Side-chain changes in a minibinder against an Oscillospiraceae Hpt domain-containing protein

The target was an Hpt domain-containing protein from Oscillospiraceae, possibly represented here by a single domain. The site was a helical surface with a hydrophobic centre and charged edges, addressed by a minibinder of 69 residues. All structures and outcomes were computed rather than measured, with shifts in binding reflecting how a structure prediction model rated each variant's interface.

Target sequence: MTTEELYRQIGGDYADTLRRLGSSERIQRFLSLFLREDSCRALADALREGRAEDAFRVAHSLKGMCLNLGLRALGAAADTMTEALRGGRIPPAADALYAEVKRAYDQVEAGTALLDTPN

Starting binder sequence: DVEELFERIARGLFDPRIGPQEAWVRLIARVVADEIREELGVPEEEAGEIERKIAEKLFREVREAARRR

Structure prediction before any mutation:
Amino acid sequence: MTTEELYRQIGGDYADTLRRLGSSERIQRFLSLFLREDSCRALADALREGRAEDAFRVAHSLKGMCLNLGLRALGAAADTMTEALRGGRIPPAADALYAEVKRAYDQVEAGTALLDTPN
Amino acid sequence: DVEELFERIARGLFDPRIGPQEAWVRLIARVVADEIREELGVPEEEAGEIERKIAEKLFREVREAARRR
């Protein structure tokens, strides 16, 4: 699967991301490193443990990385989570908000693994 | 030569309109350092120093951009 196909499947902004990062190979490098940050797990842990400030910081960082990588769906989910956490408490809708983040994150992770996997 | 390569690579990757993000800067520094290491054939011991220098430059730019906002 190509990087362009991945972005098409997830609704990402491939043209802008390619222009800014320079090549599909470089985009793949950034995606791999982004996934290594393991931000979705860190967010889940902070939410489960009631660590609202940590959850906010992770969601905000995730949003920022997604904006730079052109990951629209994951970025929007992270933005919604960020805003819900801004008040310094775990929102009542935390489970639903996290589910959307995880769904979008899993799509990026699965697609990126197909880019890295030899045939 | 390292500094010329850095300027070319880092300028294309950093977009101040999106705003500075610490996590993104770390990813940039790793990618830039990896690409410089690969092009120059630099030993792994020197790769860490290159990454550190790149990160310091990028974080300085992030702090300056934040103050200009």
């Amino acid at each position: 699967m190509t990087t362009e196909e991945l972005y098409r499947q997830i609704g990402g902004d491939y043209a802008d991301t390619l222009r800014r990062l320079g090549s599909s190979e470089r985009i793949q490098r950034f995606l791999s490193l982004f996934l290594r940050e393991d931000s979705c797990r860190a967010l889940a842990d902070a939410l489960r443990e009631g660590r609202a400030e940590d959850a906010f910081r992770v969601a905000h960082s995730l949003k920022g990385m997604c904006l730079n990588l052109g990951l629209r769906a994951l970025g929007a989910a992270a933005d919604t989570m960020t805003e819900a956490l801004r008040g310094g408490r775990i929102p009542p809708a935390a489970d639903a908000l996290y589910a959307e983040v995880k769904r979008a994150y899993d799509q990026v992770e699965a697609g990126t693994a197909l880019l890295d996997t030899p045939n | 030569d390292v500094e010329e390569l850095f300027e070319r690579i880092a300028r294309g990757l950093f977009d101040p309109r999106i705003g500075p993000q610490e996590a993104w800067v770390r990813l940039i520094a790793r990618v830039v350092a990896d690409e410089i290491r690969e092009e120059l054939g630099v030993p792994e011991e020197e790769a860490g120093e290159i990454e550190r220098k790149i990160a310091e430059k990028l974080f300085r730019e992030v702090r300056e951009a934040a103050r200009r906002r």

In the starting model, binder W24, L27, I28 and V31, on helix 2, gathered around target F30, as did loop residue L13. Target L21, L33, F34 and M65 extended this nonpolar patch. At its edges, binder E35 and E38 paired with target arginines, and binder R26 with target E37. Each mutant was built on, and compared with, the best design so far, called the current lead.

1. Under R26->H, predicted affinity for the target held steady, and the starting design remained the lead. The arginine, on binder helix 2, had formed a salt bridge with target E37, whereas the shorter, mostly neutral histidine made no lasting contact. That ion pair therefore appeared dispensable.

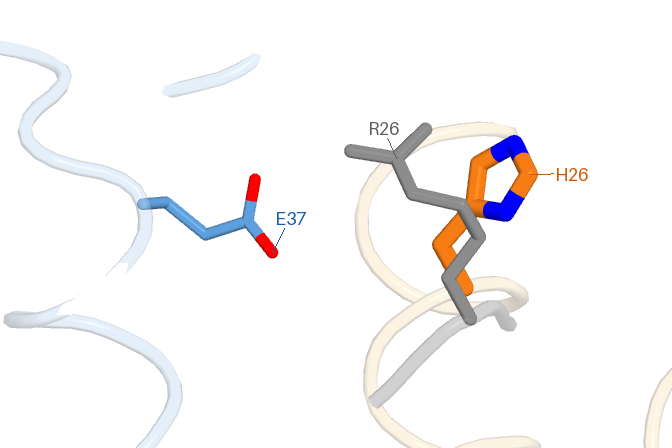
Binder R26->H near target E37, with the old side chain gray, the new one orange and target residues blue, as in all close-ups. Dashes in these pictures mark polar contacts in a single prediction; the description keeps to bonds found in a majority of the models.

2. With Q21->N, L27->I and D34->E, the modelled interface became stronger, and this mutant became the lead. In the binder loop, Q21 had rested against target G64, while the shorter asparagine hydrogen-bonded to target S61, including its backbone. On helix 2, I27 retained the leucine's contacts with target F30, L33, F34 and E37 but left M65. Binder E34 reached target R29 to form a salt bridge, where aspartate had only grazed it. The new polar contacts plausibly helped, although no change was isolated.

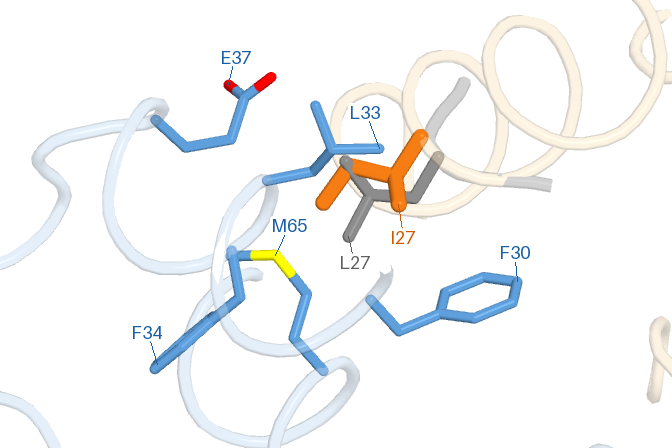
Binder L27->I with target F30, L33, F34, E37 and M65.

3. According to the prediction, the I9->K variant bound no differently from the current lead, and it was set aside. On binder helix 1, isoleucine had only brushed target R26, whereas lysine made a backbone hydrogen bond to it. Binder I18 gained contact with target N68, but binder N21 loosened its hold on target S61, so gains and losses may have cancelled.

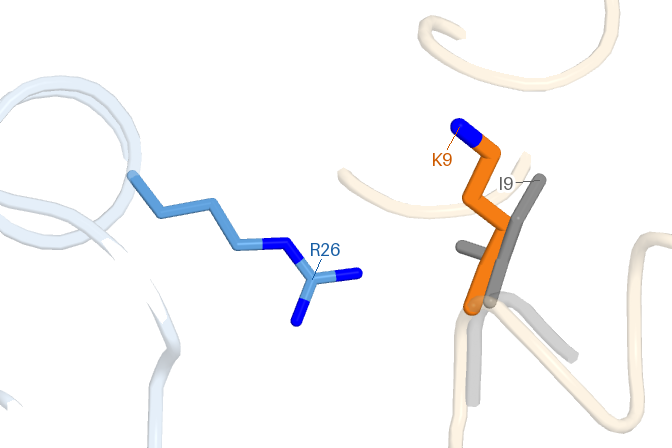
Binder I9->K with target R26.

4. Under W24->Y, computed affinity stayed about the same, leaving the lead unchanged. Tyrosine occupied the same place on binder helix 2, against target F30, M65, N68 and L69, but lacked the tryptophan's hydrogen bond to N68. Aromatic coverage of this surface seemed to matter more than that bond.

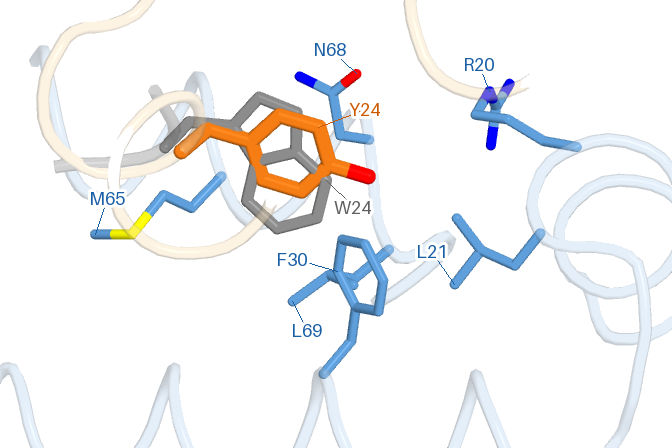
Binder W24->Y with target residues including F30, M65, N68 and L69.

5. With G19->P, A23->L and I28->A, the interface was predicted to strengthen, and all three changes were carried forward. Proline lightly touched target L67, which glycine had not, and may have stiffened the binder loop. On helix 2, L23 offered a larger nonpolar surface to the same partners, target E37 and M65, while A28 still met target F30 despite its small size. Binder D15 also settled against target R20. The gain could not be assigned to any one change.

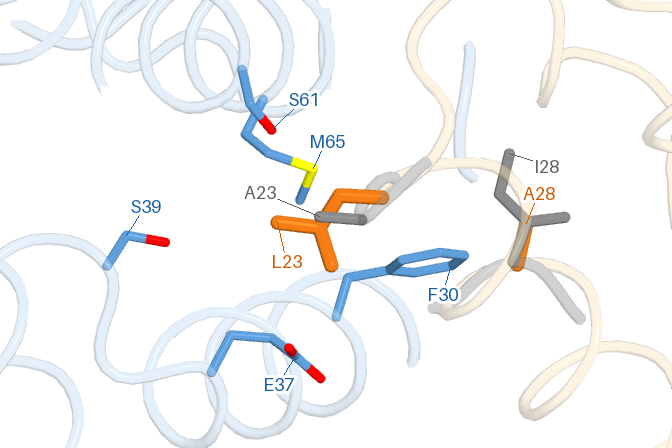
Binder A23->L and I28->A with target residues including F30, E37 and M65.

6. The variant carrying L23->F, W24->L and E35->M was predicted to bind far worse than the current lead and was discarded. The model could not place it reliably, so its contacts were unknown. Along binder helix 2, the changes enlarged the residue facing target M65, removed the aromatic ring from target F30 and N68, and eliminated the acid paired with target R26. Any of these could have contributed.

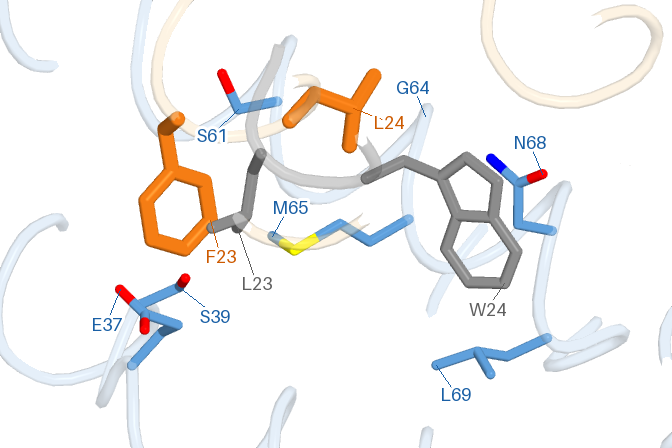
Binder W24->L and L23->F with target residues including E37, M65, N68 and L69.

7. Under D15->N, predicted affinity went down, and the lead kept its aspartate. This binder loop residue had lain against target R20, which asparagine scarcely reached, and binder W24 lost its hydrogen bond to target N68. Because the two side chains are nearly the same size, the result suggested a role for negative charge beside the arginine.

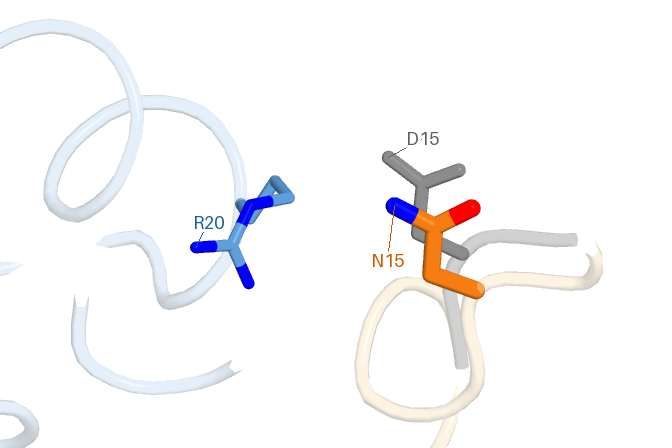
Binder D15->N with target R20.

8. With D15->A, V32->L and E34->I, the modelled interface became weaker, and the mutant was not retained. Alanine largely gave up the loop's contact with target R20. On binder helix 2, positions 32 and 34 remained marginal to target R26 and R29, respectively, while W24 drew away from target L21 and L69. The result agreed with a preference for aspartate at binder position 15, without isolating it.

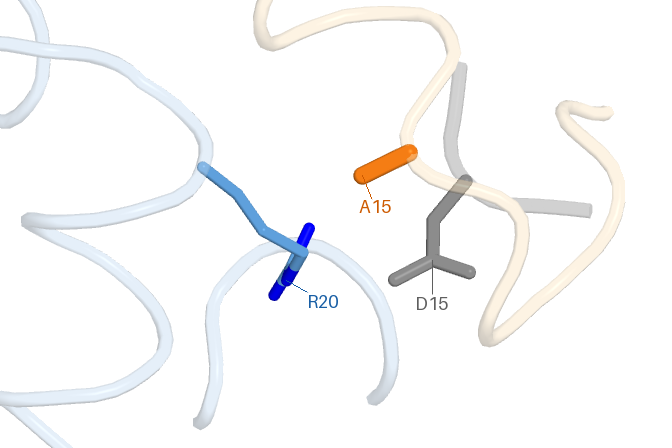
Binder D15->A with target R20.

9. According to the prediction, the variant with D15->N, P19->T, L23->Y and I27->F bound far worse than the current lead, which stood. No dependable arrangement of the complex emerged. The mutant repeated an unfavorable change and removed the loop proline. It also put large rings where binder L23 and I27 had fitted against target M65 and its neighbors, so crowding was a possible further cause.

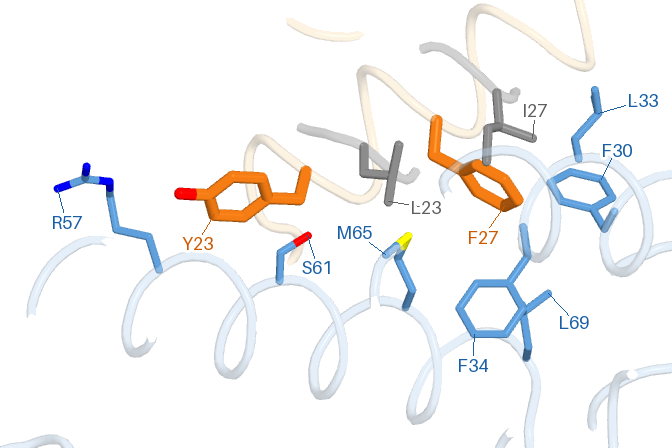
Binder I27->F and L23->Y with target residues including F30, L33, F34 and M65.

10. Under V42->L, computed affinity went up, giving a new lead. Neither residue, in the binder loop following helix 2, made steady contact with the target, and the salt bridge between binder R26 and target E37 disappeared. The contacts did not explain the gain, which may have arisen within the binder's own fold.

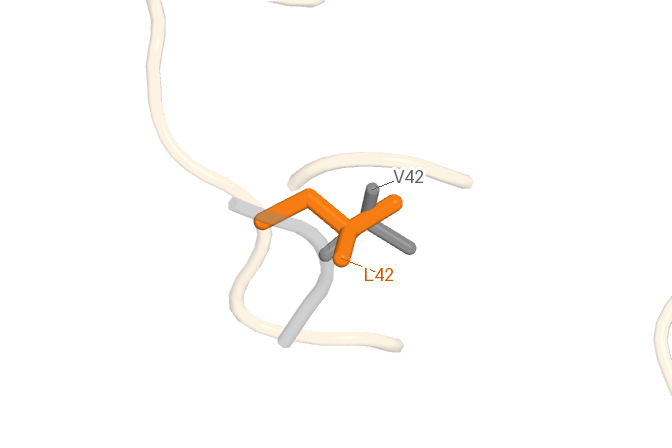
Binder V42->L, with no target residue close enough to be drawn.

11. With L23->N, E34->L and E35->L, the predicted interface became much weaker, and the changes were dropped. Binder N23 hydrogen-bonded to target S61 and still touched M65, but left E37. Binder E34 had formed a salt bridge with target R29, and E35 with both R26 and R29. The leucines lay against these arginines without balancing their charge, and a new bridge from binder E38 to target R29 evidently did not compensate. Lost charge pairing and a more polar position 23 were both plausible causes.

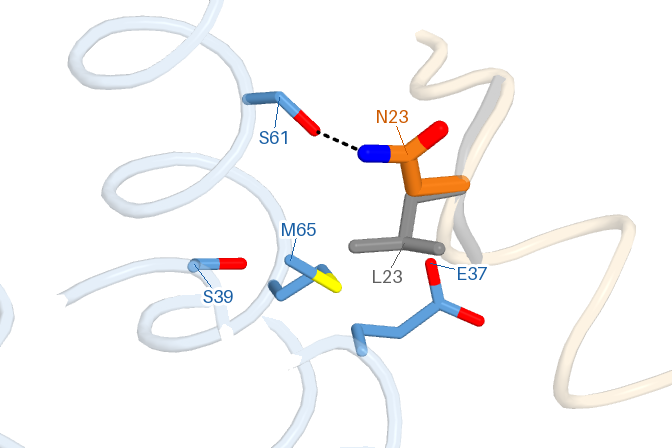
Binder L23->N with target E37, S39, S61 and M65.

12. The D15->E variant was predicted to bind worse than the current lead and was not kept. Glutamate preserved both the charge and the contact with target R20, so the contacts offered little explanation. Taken with the asparagine result, this suggested that the binder loop needed aspartate's short reach as well as its charge.

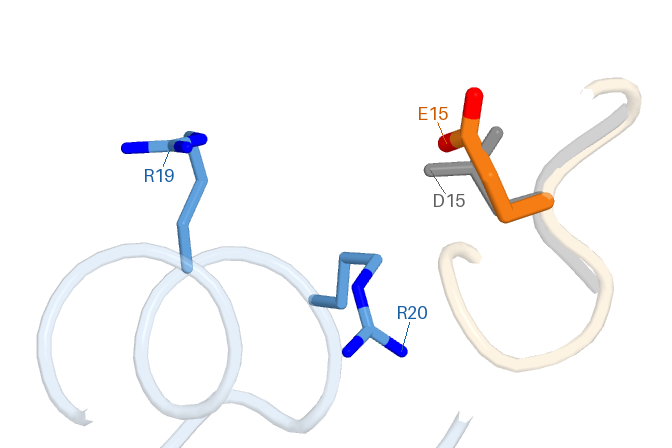
Binder D15->E with target R19 and R20.

13. Under A47->L, predicted affinity rose, and the mutant became the lead. Position 47, on binder helix 3, had no steady target contact before or after. The bridge from binder R26 to target E37 returned, but its earlier loss had carried no evident cost. An indirect effect, perhaps through packing among the binder's helices, seemed more likely.

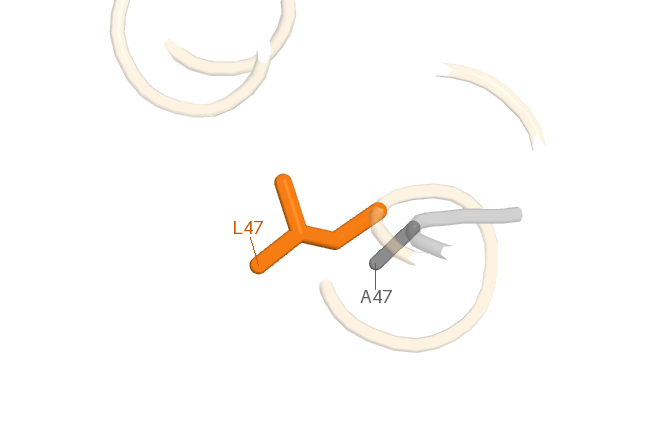
Binder A47->L, with no target residue near enough to be drawn.

14. With I9->Q, L13->W and E38->D, the modelled interface weakened greatly, and the lead was unchanged. Binder Q9 lost the backbone hydrogen bond that I9 made to target R26 in this lead. In the loop, L13 had touched target F30, while tryptophan spread across L21 and R26 as well. Neither acid at binder position 38 engaged the target. The bulky ring may have disturbed the fit despite its wider contact, although it was not tested alone.

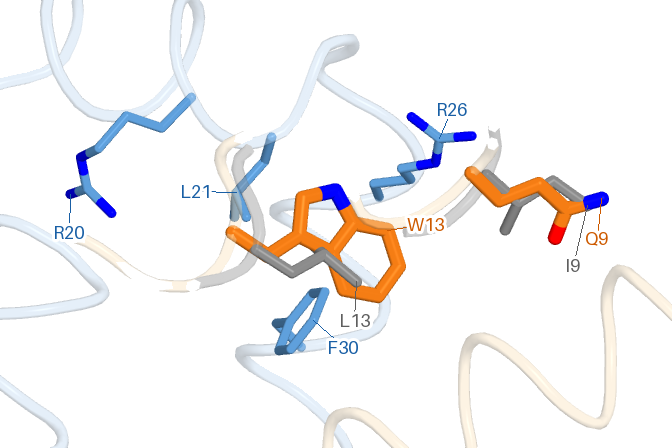
Binder L13->W and I9->Q with target R20, L21, R26 and F30.

15. According to the prediction, the variant with I9->K, W24->Y, E38->R and E49->A bound better than the current lead, which it replaced. Binder K9 kept the backbone bond to target R26. Binder Y24 covered target L21, F30, M65 and N68, giving up L69 and the hydrogen bond to N68. Positions 38 and 49, on binder helices 2 and 3, made no steady target contact in either form. The first two changes had been neutral singly in an earlier lead, so the gain may have come from the other two or from the combination. The contacts did not account for it.

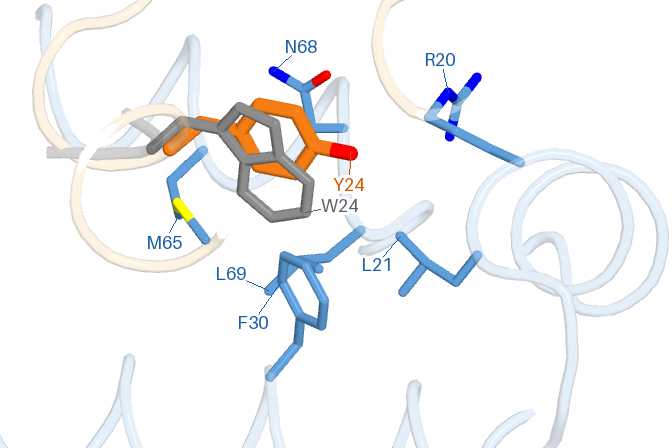
Binder W24->Y with target residues including L21, F30, M65 and N68.

16. Under F14->L, K53->F and I54->A, computed affinity increased, and all three changes were adopted. Position 14 lay in the binder loop and the others on helix 3, and none held a target contact before or after. Redistributing nonpolar bulk may have improved the binder's internal packing, but the interface showed no explanation.

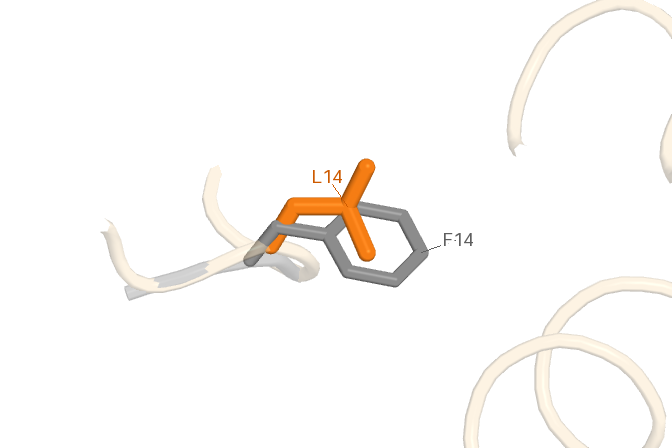
Binder F14->L, with no target residue close enough to be drawn.

17. With G12->V, L23->F and I27->N, the interface was predicted to become far weaker, and the mutant was discarded. Valine in the binder loop made fuller contact with target R20 than glycine had, and binder F23 kept the leucine's partners, target E37 and M65. Binder N27 still met target F30 and L33 but lost F34 and M65, and binder Y24 also left M65. An amide in this hydrophobic centre was a likely liability, though the other changes may have shared responsibility.

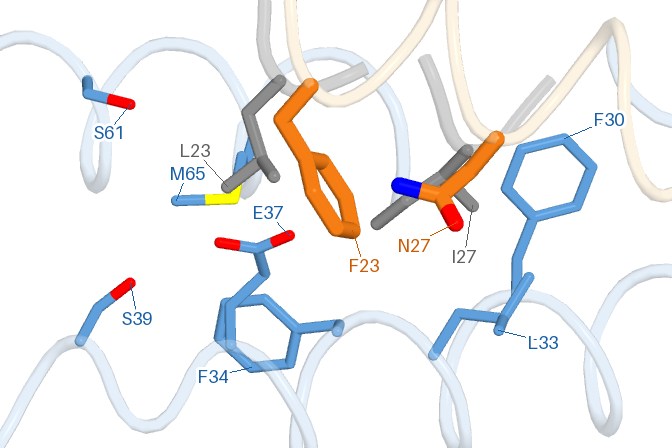
Binder I27->N and L23->F with target residues including F30, L33, F34 and M65.

18. The N21->Y variant was predicted to bind worse than the current lead, so asparagine stayed. In the binder loop, N21 had hydrogen-bonded to the backbone of target S61 while resting on G64. Tyrosine lay against target H60 and G64 but lacked that bond. A compact polar group appeared to suit this spot better than a large ring.

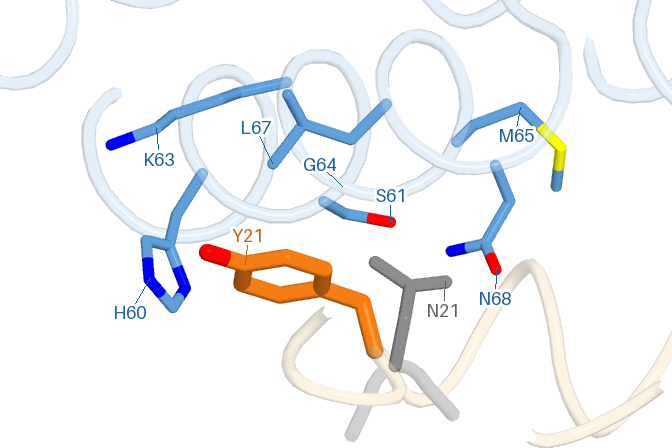
Binder N21->Y with target residues including H60, S61 and G64.

19. Under R26->F, A28->S and E34->D, predicted affinity was essentially unchanged, and the lead stood. On binder helix 2, phenylalanine lost the arginine's faint contact with target E37, serine met target F30 as alanine had, and aspartate fell short of a salt bridge with target R29. This again suggested that binder R26 was dispensable, and that the bridge from position 34 was not essential.

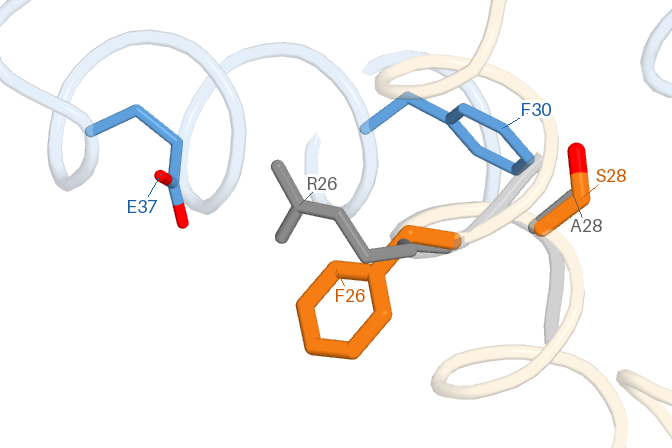
Binder A28->S and R26->F with target F30 and E37.

The best design overall was mutant 16, which accumulated the changes from mutants 2, 5, 10, 13, 15 and 16. It was predicted to bind far better than the starting design, with a confidently modelled interface.

Final binder sequence: DVEELFERKARGLLDPRIPPNELYVRIAARVVAEEIRRELGLPEEELGAIERFAAEKLFREVREAARRR

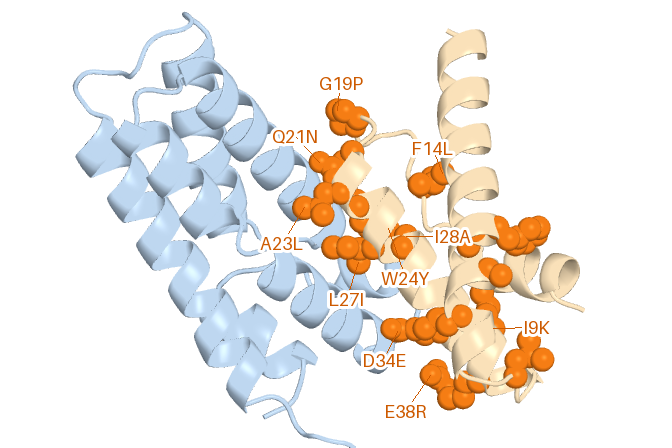
The whole final complex, with the target pale blue, the binder pale orange and side chains differing from the start shown as orange spheres.

Overall, the predictions favored nonpolar coverage of target F30, L33, F34 and M65 by binder helix 2. This came from leucine at binder position 23, an aromatic ring at 24 (tryptophan or tyrosine), a branched aliphatic residue at 27 and valine at 31, with a small residue sufficing at 28. Around this centre, they favored aspartate at binder position 15, which formed a salt bridge with target R20 in the final model, and asparagine at 21, bonded to the backbone of target S61. Glutamate at binder position 35, paired with target R26, was present in every lead, and either acid was tolerated at 34, beside target R29. Binder position 26 was permissive, and several predicted gains came from changes away from the interface.

The clearest changes to avoid, each unfavorable alone in the predictions, were asparagine or glutamate at binder position 15 and tyrosine at 21. Other warnings rested only on combined changes: tryptophan at 13, an aromatic ring or asparagine at 23 or 27, leucine at 24, and nonpolar replacements for the acids at 34 and 35.